Side chains at the interface of a minibinder and an IraD/Gp25-like protein

The target is an IraD/Gp25-like domain-containing protein from Synergistales, or possibly one domain of it: MALATGVGIADGRFRLLGAEDHVRASIADILATPKGTRVMRPEYGSDLPRLVDAPMNEEWKLRVYMATADALRRWEPRVEVIRTVIDAVGVGRITLTVKYRLAGGEEKEATVAL

The starting design is a 65-residue minibinder: NPEEKMSPEEKKAKKAELKKLLKKFAAKKYKDKAAREAYVKQMESAVENGPDALINEAIKALRGQ

Folding the sequences together gives this model.
Amino acid sequence: MALATGVGIADGRFRLLGAEDHVRASIADILATPKGTRVMRPEYGSDLPRLVDAPMNEEWKLRVYMATADALRRWEPRVEVIRTVIDAVGVGRITLTVKYRLAGGEEKEATVAL
Amino acid sequence: NPEEKMSPEEKKAKKAELKKLLKKFAAKKYKDKAAREAYVKQMESAVENGPDALINEAIKALRGQ
Repeated sequence: MALATGVGIADGRFRLLGAEDHVRASIADILATPKGTRVMRPEYGSDLPRLVDAPMNEEWKLRVYMATADALRRWEPRVEVIRTVIDAVGVGRITLTVKYRLAGGEEKEATVAL
Repeated sequence: NPEEKMSPEEKKAKKAELKKLLKKFAAKKYKDKAAREAYVKQMESAVENGPDALINEAIKALRGQ
């Protein structure tokens, strides 16, 4: 049985999304949006875009985990973050997988490229 | 994976250890008092409201560096 369908923003366009796809799209948008870039919501987003160019040591990893947890707790209340996995790093690029739990207890993953 | 959930007592003890490590690390990294306090406060807030896995990862990183 399909879940209720919602509308989300992807690539600057509205489109029809399933409930779980809407959450996944929201996670990606929050994490990829630099704080201070939304005129009407200057606190929206995360610090992750700033971290893409930082030295990638152990403390950097903690800042990535911290920024992810803080942003999603603040802006995506439908999820409880379980852990964040750094899948890949490259020149000006980070790929993360966020493992999260929905209100019904089901665990899911969202992969986000920055 | 829900990692082995820490007991409230274990979590409290690890948070106390983490705070000590954070202050030590911040003192090495930042000369400005406001920057030190902001770093410690930001990290504590994230840990307080984040997954238990974050506490363990933070202690490991700060202890081994």

The site spans a helical stretch of the target, from Glu58 to Arg73, and strand residues Glu80 to Thr84, Lys99 and Arg101. Every verdict on binding comes from rating a modelled interface, so structures and outcomes are both computed, not measured. The starting design, our first lead, has no reliable placement on the target.

What happens with lysine in place of Tyr39 and isoleucine in place of Gln42, both in the binder's second helix?

Prediction: The effect is negative. Neither design docks convincingly, so contacts cannot say why.

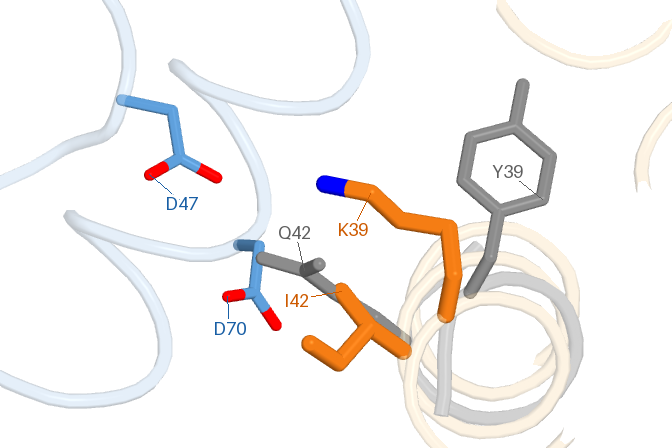
Lysine at 39 and isoleucine at 42 with target Asp47 and Asp70, the old binder laid onto the new pose; old side chains are gray, new ones orange and target residues blue. Each close-up shows one of several predicted models, with close polar atoms joined by dashes; a bond that most other predictions lack is treated as absent in the text.

What about tryptophan in place of Glu57, in the third helix?

Prediction: This too has a negative effect. A charge gives way to a bulky ring, and the binder's position remains uncertain.

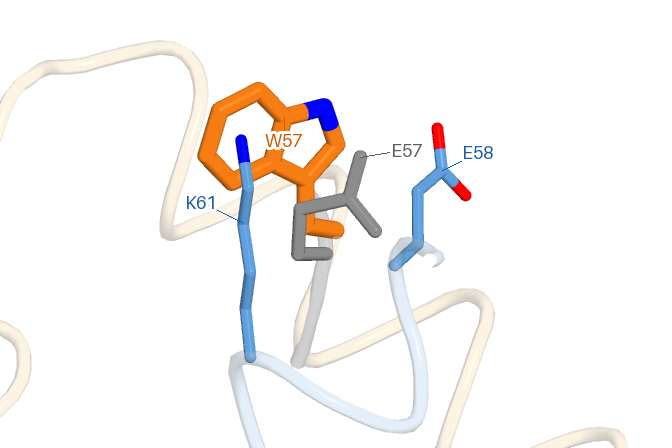
Tryptophan at 57 with target Glu58 and Lys61, the old binder laid onto the new pose.

Does serine in place of Ala58, in the same helix, matter?

Prediction: The effect is neutral. The added hydroxyl brings no settled placement, and the start remains the current lead.

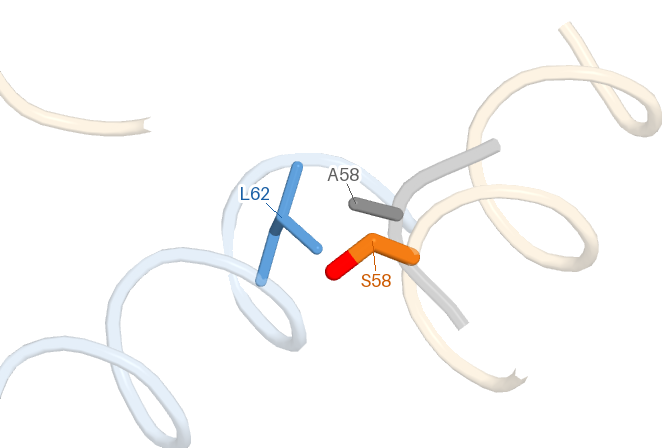
Serine at 58 with target Leu62.

How does leucine in place of Ala46, in the second helix, fare?

Prediction: It is neutral. The side chain is larger and greasier, but there is still no dependable interface, and the change is left behind.

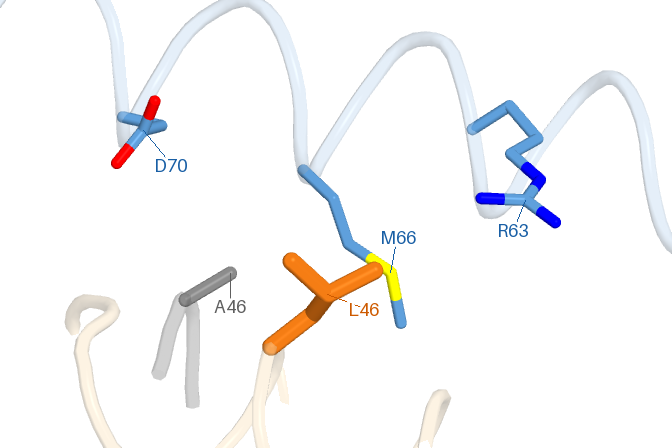
Leucine at 46 with target Arg63, Met66 and Asp70.

And phenylalanine in place of Ala46?

Prediction: The effect is strongly positive, and this mutant becomes the current lead. The binder now takes a definite position, with Phe46 against target Tyr65, Met66 and Ala69. Since leucine does not achieve this, the nonpolar patch probably calls for a broad, flat ring as well as hydrophobicity.

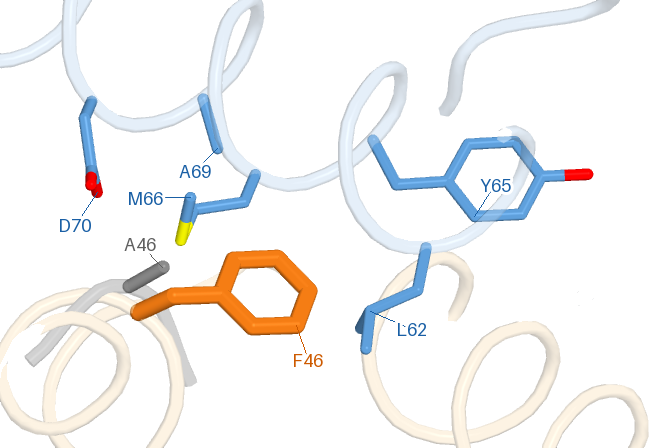
Phenylalanine at 46 with target Leu62, Tyr65, Met66, Ala69 and Asp70.

With Phe46 carried forward, what follows from glutamine in place of Met43 and tryptophan in place of Asn49, on the same helix?

Prediction: A large negative effect. In the current lead, Met43 rests on target Met66 and Asn49 on target Arg73, whereas the mutant cannot be placed reliably. Lost nonpolar contact at 43 or added bulk at 49 could be responsible.

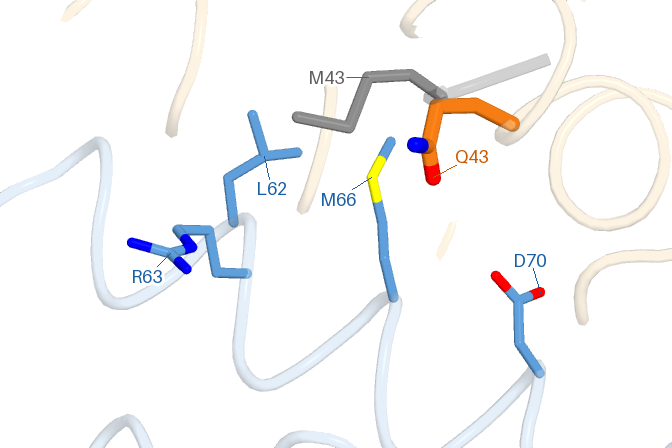
Glutamine at 43 with target Leu62, Arg63, Met66 and Asp70.

What does arginine in place of Ser45, also in the second helix, do?

Prediction: Its effect is strongly negative. Serine only grazes target Asp70 and Arg73, yet with arginine the docking becomes uncertain. A long, positively charged side chain may crowd this spot or repel Arg73.

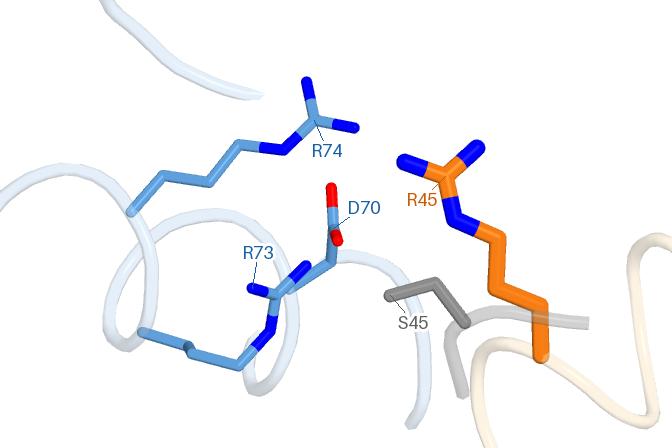
Arginine at 45 with target Asp70, Arg73 and Arg74.

What would you expect from glutamate in place of Asn49?

Prediction: The effect is large and negative. Asn49 lies against target Arg73, so an acid might seem a natural partner, but the binder loses its defined position. An opposite charge nearby is apparently not enough.

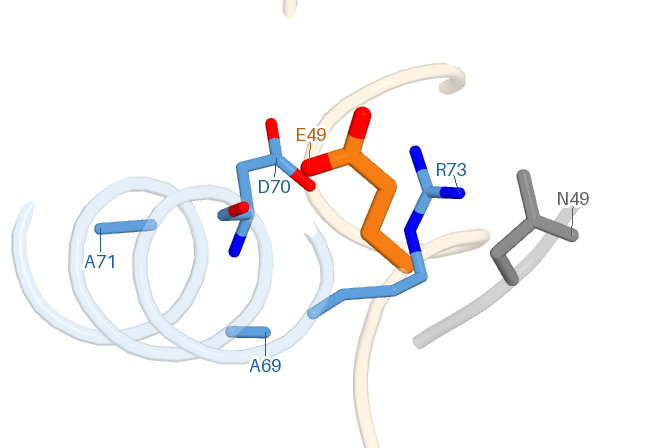
Glutamate at 49, laid onto the earlier pose, with target Ala69, Asp70, Ala71 and Arg73.

How about histidine in place of Lys29, in the first helix?

Prediction: Strongly negative, so the current lead stands. Lys29 forms a salt bridge with target Glu59, despite sitting near the like charge of target Arg63, and the mutant has no trustworthy placement. Histidine, shorter and mostly uncharged, probably cannot sustain that bridge.

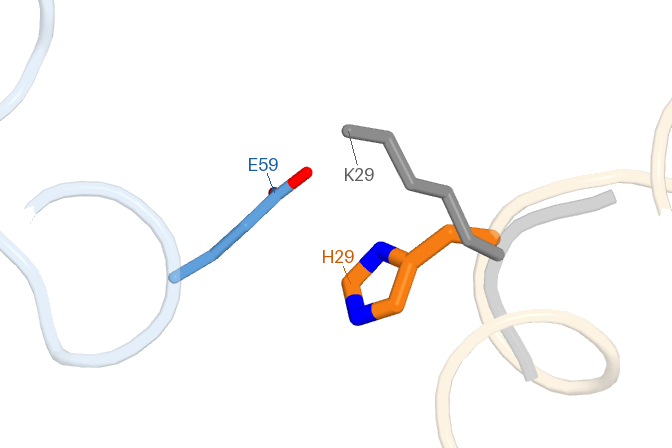
Histidine at 29, laid onto the earlier pose, with target Glu59.

What comes of aspartate in place of Glu3, in the opening loop, together with isoleucine in place of Ala61, in the third helix?

Prediction: The effect is positive, and both changes enter the current lead. Glu3 has no stable partner, whereas Asp3 lies against target Ile82 and forms salt bridges with Arg83 and Lys99. Ala61 meets only target Glu58, while Ile61 also reaches target Lys61, Leu62 and Tyr65. Binder Met43 gains contact with target Leu62 as well. Either change, or both, could account for the gain.

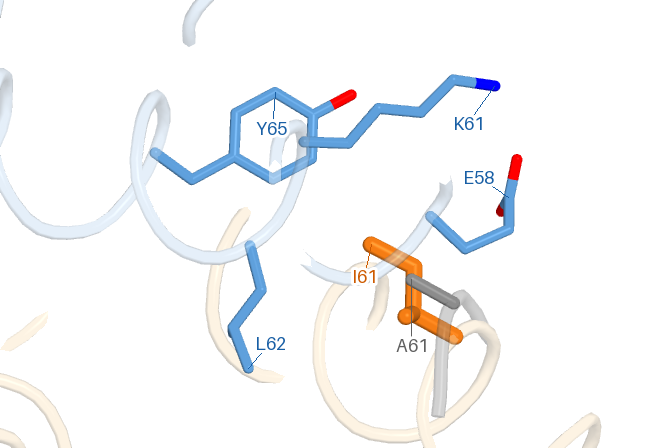
Isoleucine at 61 with target Glu58, Lys61, Leu62 and Tyr65.

Where does leucine in place of Ile61 leave the design?

Prediction: The effect is negative, and isoleucine stays. Both isomers touch target Glu58, Lys61, Leu62 and Tyr65, so the contacts do not explain the difference. Isoleucine's branching may simply fit that surface better.

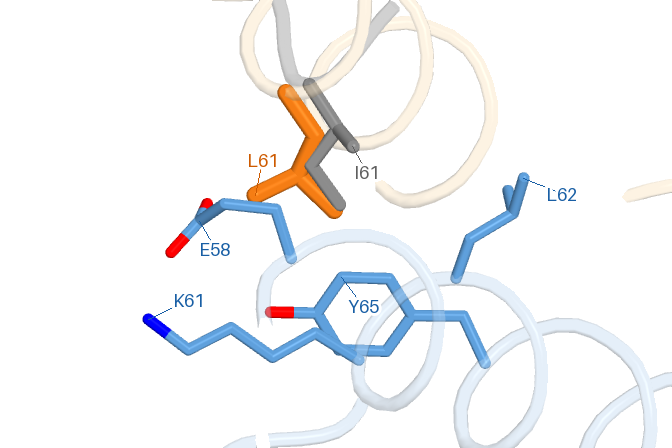
Leucine at 61 with target Glu58, Lys61, Leu62 and Tyr65.

What of glutamate in place of Gln42, in the second helix?

Prediction: The effect is essentially neutral, and Gln42 is retained. A hydrogen bond to target Arg63 becomes a salt bridge, which suggests that either polar partner serves about equally well.

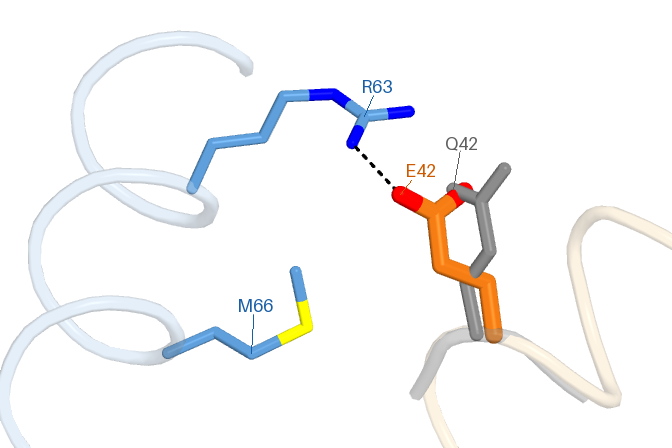
Glutamate at 42 with target Arg63 and Met66.

What if the binder has tyrosine in place of Ser45 and histidine in place of Ile61?

Prediction: Together they have a strongly negative effect. Where serine makes only glancing contact, Tyr45 hydrogen-bonds to target Asp70, Arg73 and Arg74. His61 hydrogen-bonds to target Glu58 and still meets Lys61, but gives up target Leu62 and Tyr65. Elsewhere, binder Tyr39 loses its hydrogen bond to target Glu59, Phe46 trades target Ala69 for Asp70, and Leu54 trades target Arg83 for Met66. New hydrogen bonds seem not to repay the disturbed packing, though neither change can be blamed alone.

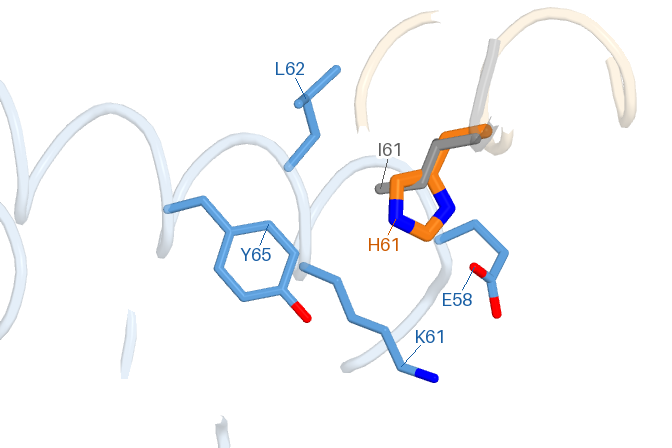
Histidine at 61 with target Glu58, Lys61, Leu62 and Tyr65.

How does the design respond to tyrosine in place of Leu54, in the third helix, and phenylalanine in place of Gln65, at the binder's tail?

Prediction: The effect is strongly negative. Tyr54 keeps leucine's contacts with target Tyr65, Arg83 and Thr84, adds Ala69 and Val81, and hydrogen-bonds to Thr84. Binder Phe65 lies against target Glu58 and Glu59, where glutamine only brushes Glu58. Meanwhile binder Gln42 loses its bond to target Arg63, and Asp3 comes near the like charge of target Glu107. Those shifts, or a nonpolar ring set against acids, may outweigh the added contact.

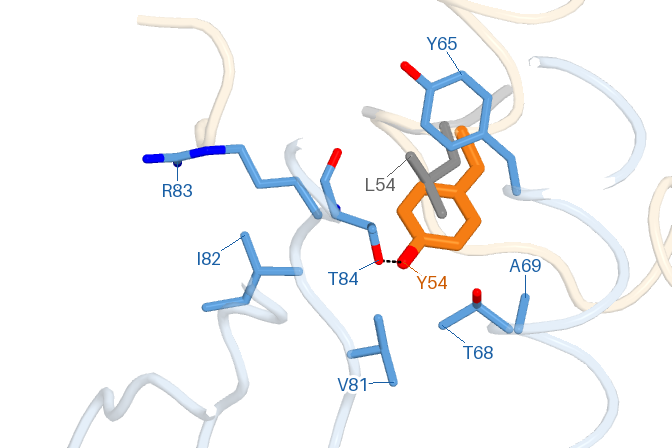
Tyrosine at 54 with target Tyr65, Ala69, Val81, Arg83 and Thr84.

What difference does glutamine in place of Asn49 make?

Prediction: A large negative one. Both amides touch and hydrogen-bond to target Arg73, but other contacts move. Binder Phe46 slips from target Ala69 to Asp70, Leu54 from target Arg83 to Met66, Lys29 loses its packing against target Glu59, and Ala58 picks up target Leu62. The extra methylene may push the binder out of register, and excess length would also fit the glutamate and tryptophan mutants.

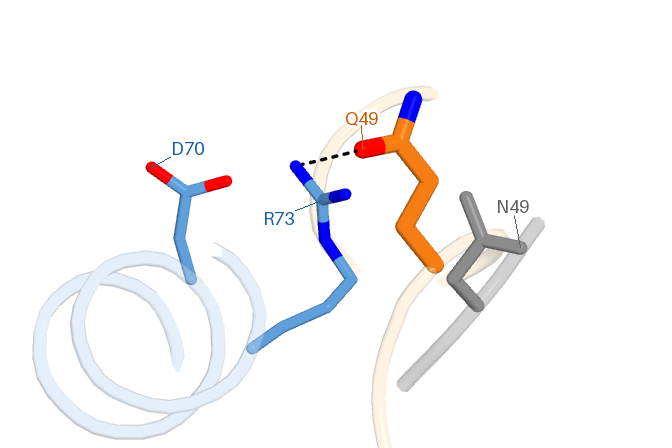
Glutamine at 49 with target Asp70 and Arg73.

Back in the opening loop, what about leucine in place of Asp3?

Prediction: The effect is negative. Leucine finds no lasting partner, so the contact with target Ile82 and the salt bridges to Arg83 and Lys99 disappear. Binder Lys5 no longer sits near the like charge of target Arg101, but that relief apparently does not compensate.

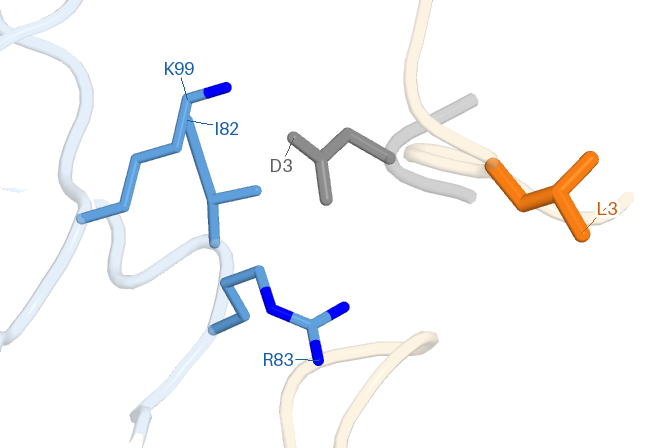
Leucine at 3 with target Ile82, Arg83 and Lys99.

What happens with phenylalanine in place of Met43, in the second helix?

Prediction: This change has a positive effect and joins the current lead. Phe43 touches the same target residues as methionine, Leu62, Arg63 and Met66, while binder Lys29 loses its packing against target Glu59 but keeps the salt bridge. The contacts alone do not explain the gain; a rigid ring may cover the patch more snugly than a flexible chain.

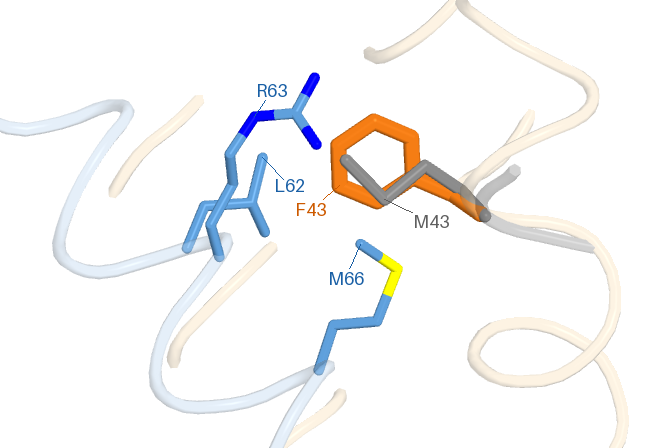
Phenylalanine at 43 with target Leu62, Arg63 and Met66.

What would tryptophan in place of Asp3 and leucine in place of Phe46 do?

Prediction: Their joint effect is negative. Trp3 leans on target Arg83, without aspartate's salt bridges or its contact with Ile82. Leu46 keeps target Met66 but loses Tyr65 and Ala69. Binder Ser45 gains a hydrogen bond to target Asp70, while Phe25 parts from target Glu59 and Ile61 from target Tyr65. Both changes plausibly contribute, given the earlier single mutants at these positions.

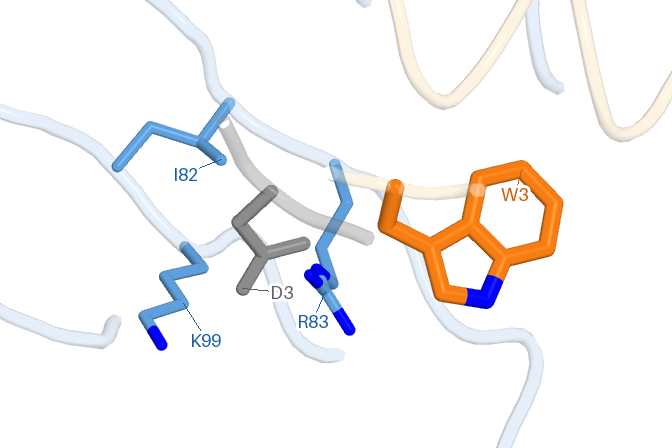
Tryptophan at 3 with target Ile82, Arg83 and Lys99.

How about isoleucine in place of Phe43, with tyrosine in place of Ala53 in the third helix?

Prediction: The effect is negative, and neither change is kept. Ala53 touches only target Arg83, whereas Tyr53 adds target Tyr65, Ile82 and Thr84, with a hydrogen bond to the Thr84 backbone. Ile43, however, retains only target Met66. Binder Phe46 leaves target Tyr65 and Ala69 for Asp70, Leu54 loses target Arg83, and Ala58 gains target Leu62. Poorer central packing may be the cost, though the two changes cannot be separated.

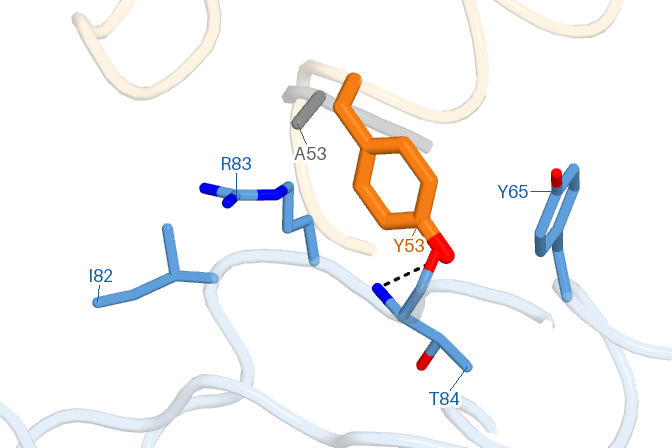
Tyrosine at 53 with target Tyr65, Ile82, Arg83 and Thr84.

The best design overall carries Asp3, Phe43, Phe46 and Ile61. Its interface is modelled with confidence, and its predicted binding ranks far above that of the start.

Its sequence is: NPDEKMSPEEKKAKKAELKKLLKKFAAKKYKDKAAREAYVKQFESFVENGPDALINEAIKILRGQ

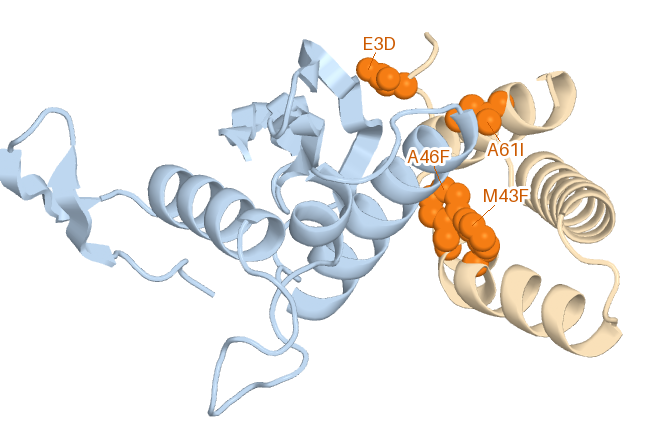
The whole final complex, with the target pale blue, the binder pale orange and the side chains that differ from the start as orange spheres.

What, then, does this target want from a binder? The predictions favor nonpolar cover for target Leu62, Tyr65, Met66 and Ala69. Phenylalanine at binder position 46 has the clearest support, joined by phenylalanine at 43 and isoleucine at 61. Shape appears to count, since leucine is no substitute at either 46 or 61.

Around that center, they favor matched polar partners: aspartate at 3 for target Arg83 and Lys99, lysine at 29 for target Glu59, and glutamine or glutamate at 42 for target Arg63. Beside target Arg73, they favor short side chains, serine at 45 and asparagine at 49.

They argue against lengthening those short residues, removing the charges at 3 and 29, or adding bulky groups whose new contacts come at the expense of existing ones, particularly the seating of binder Phe46 on target Tyr65, Met66 and Ala69.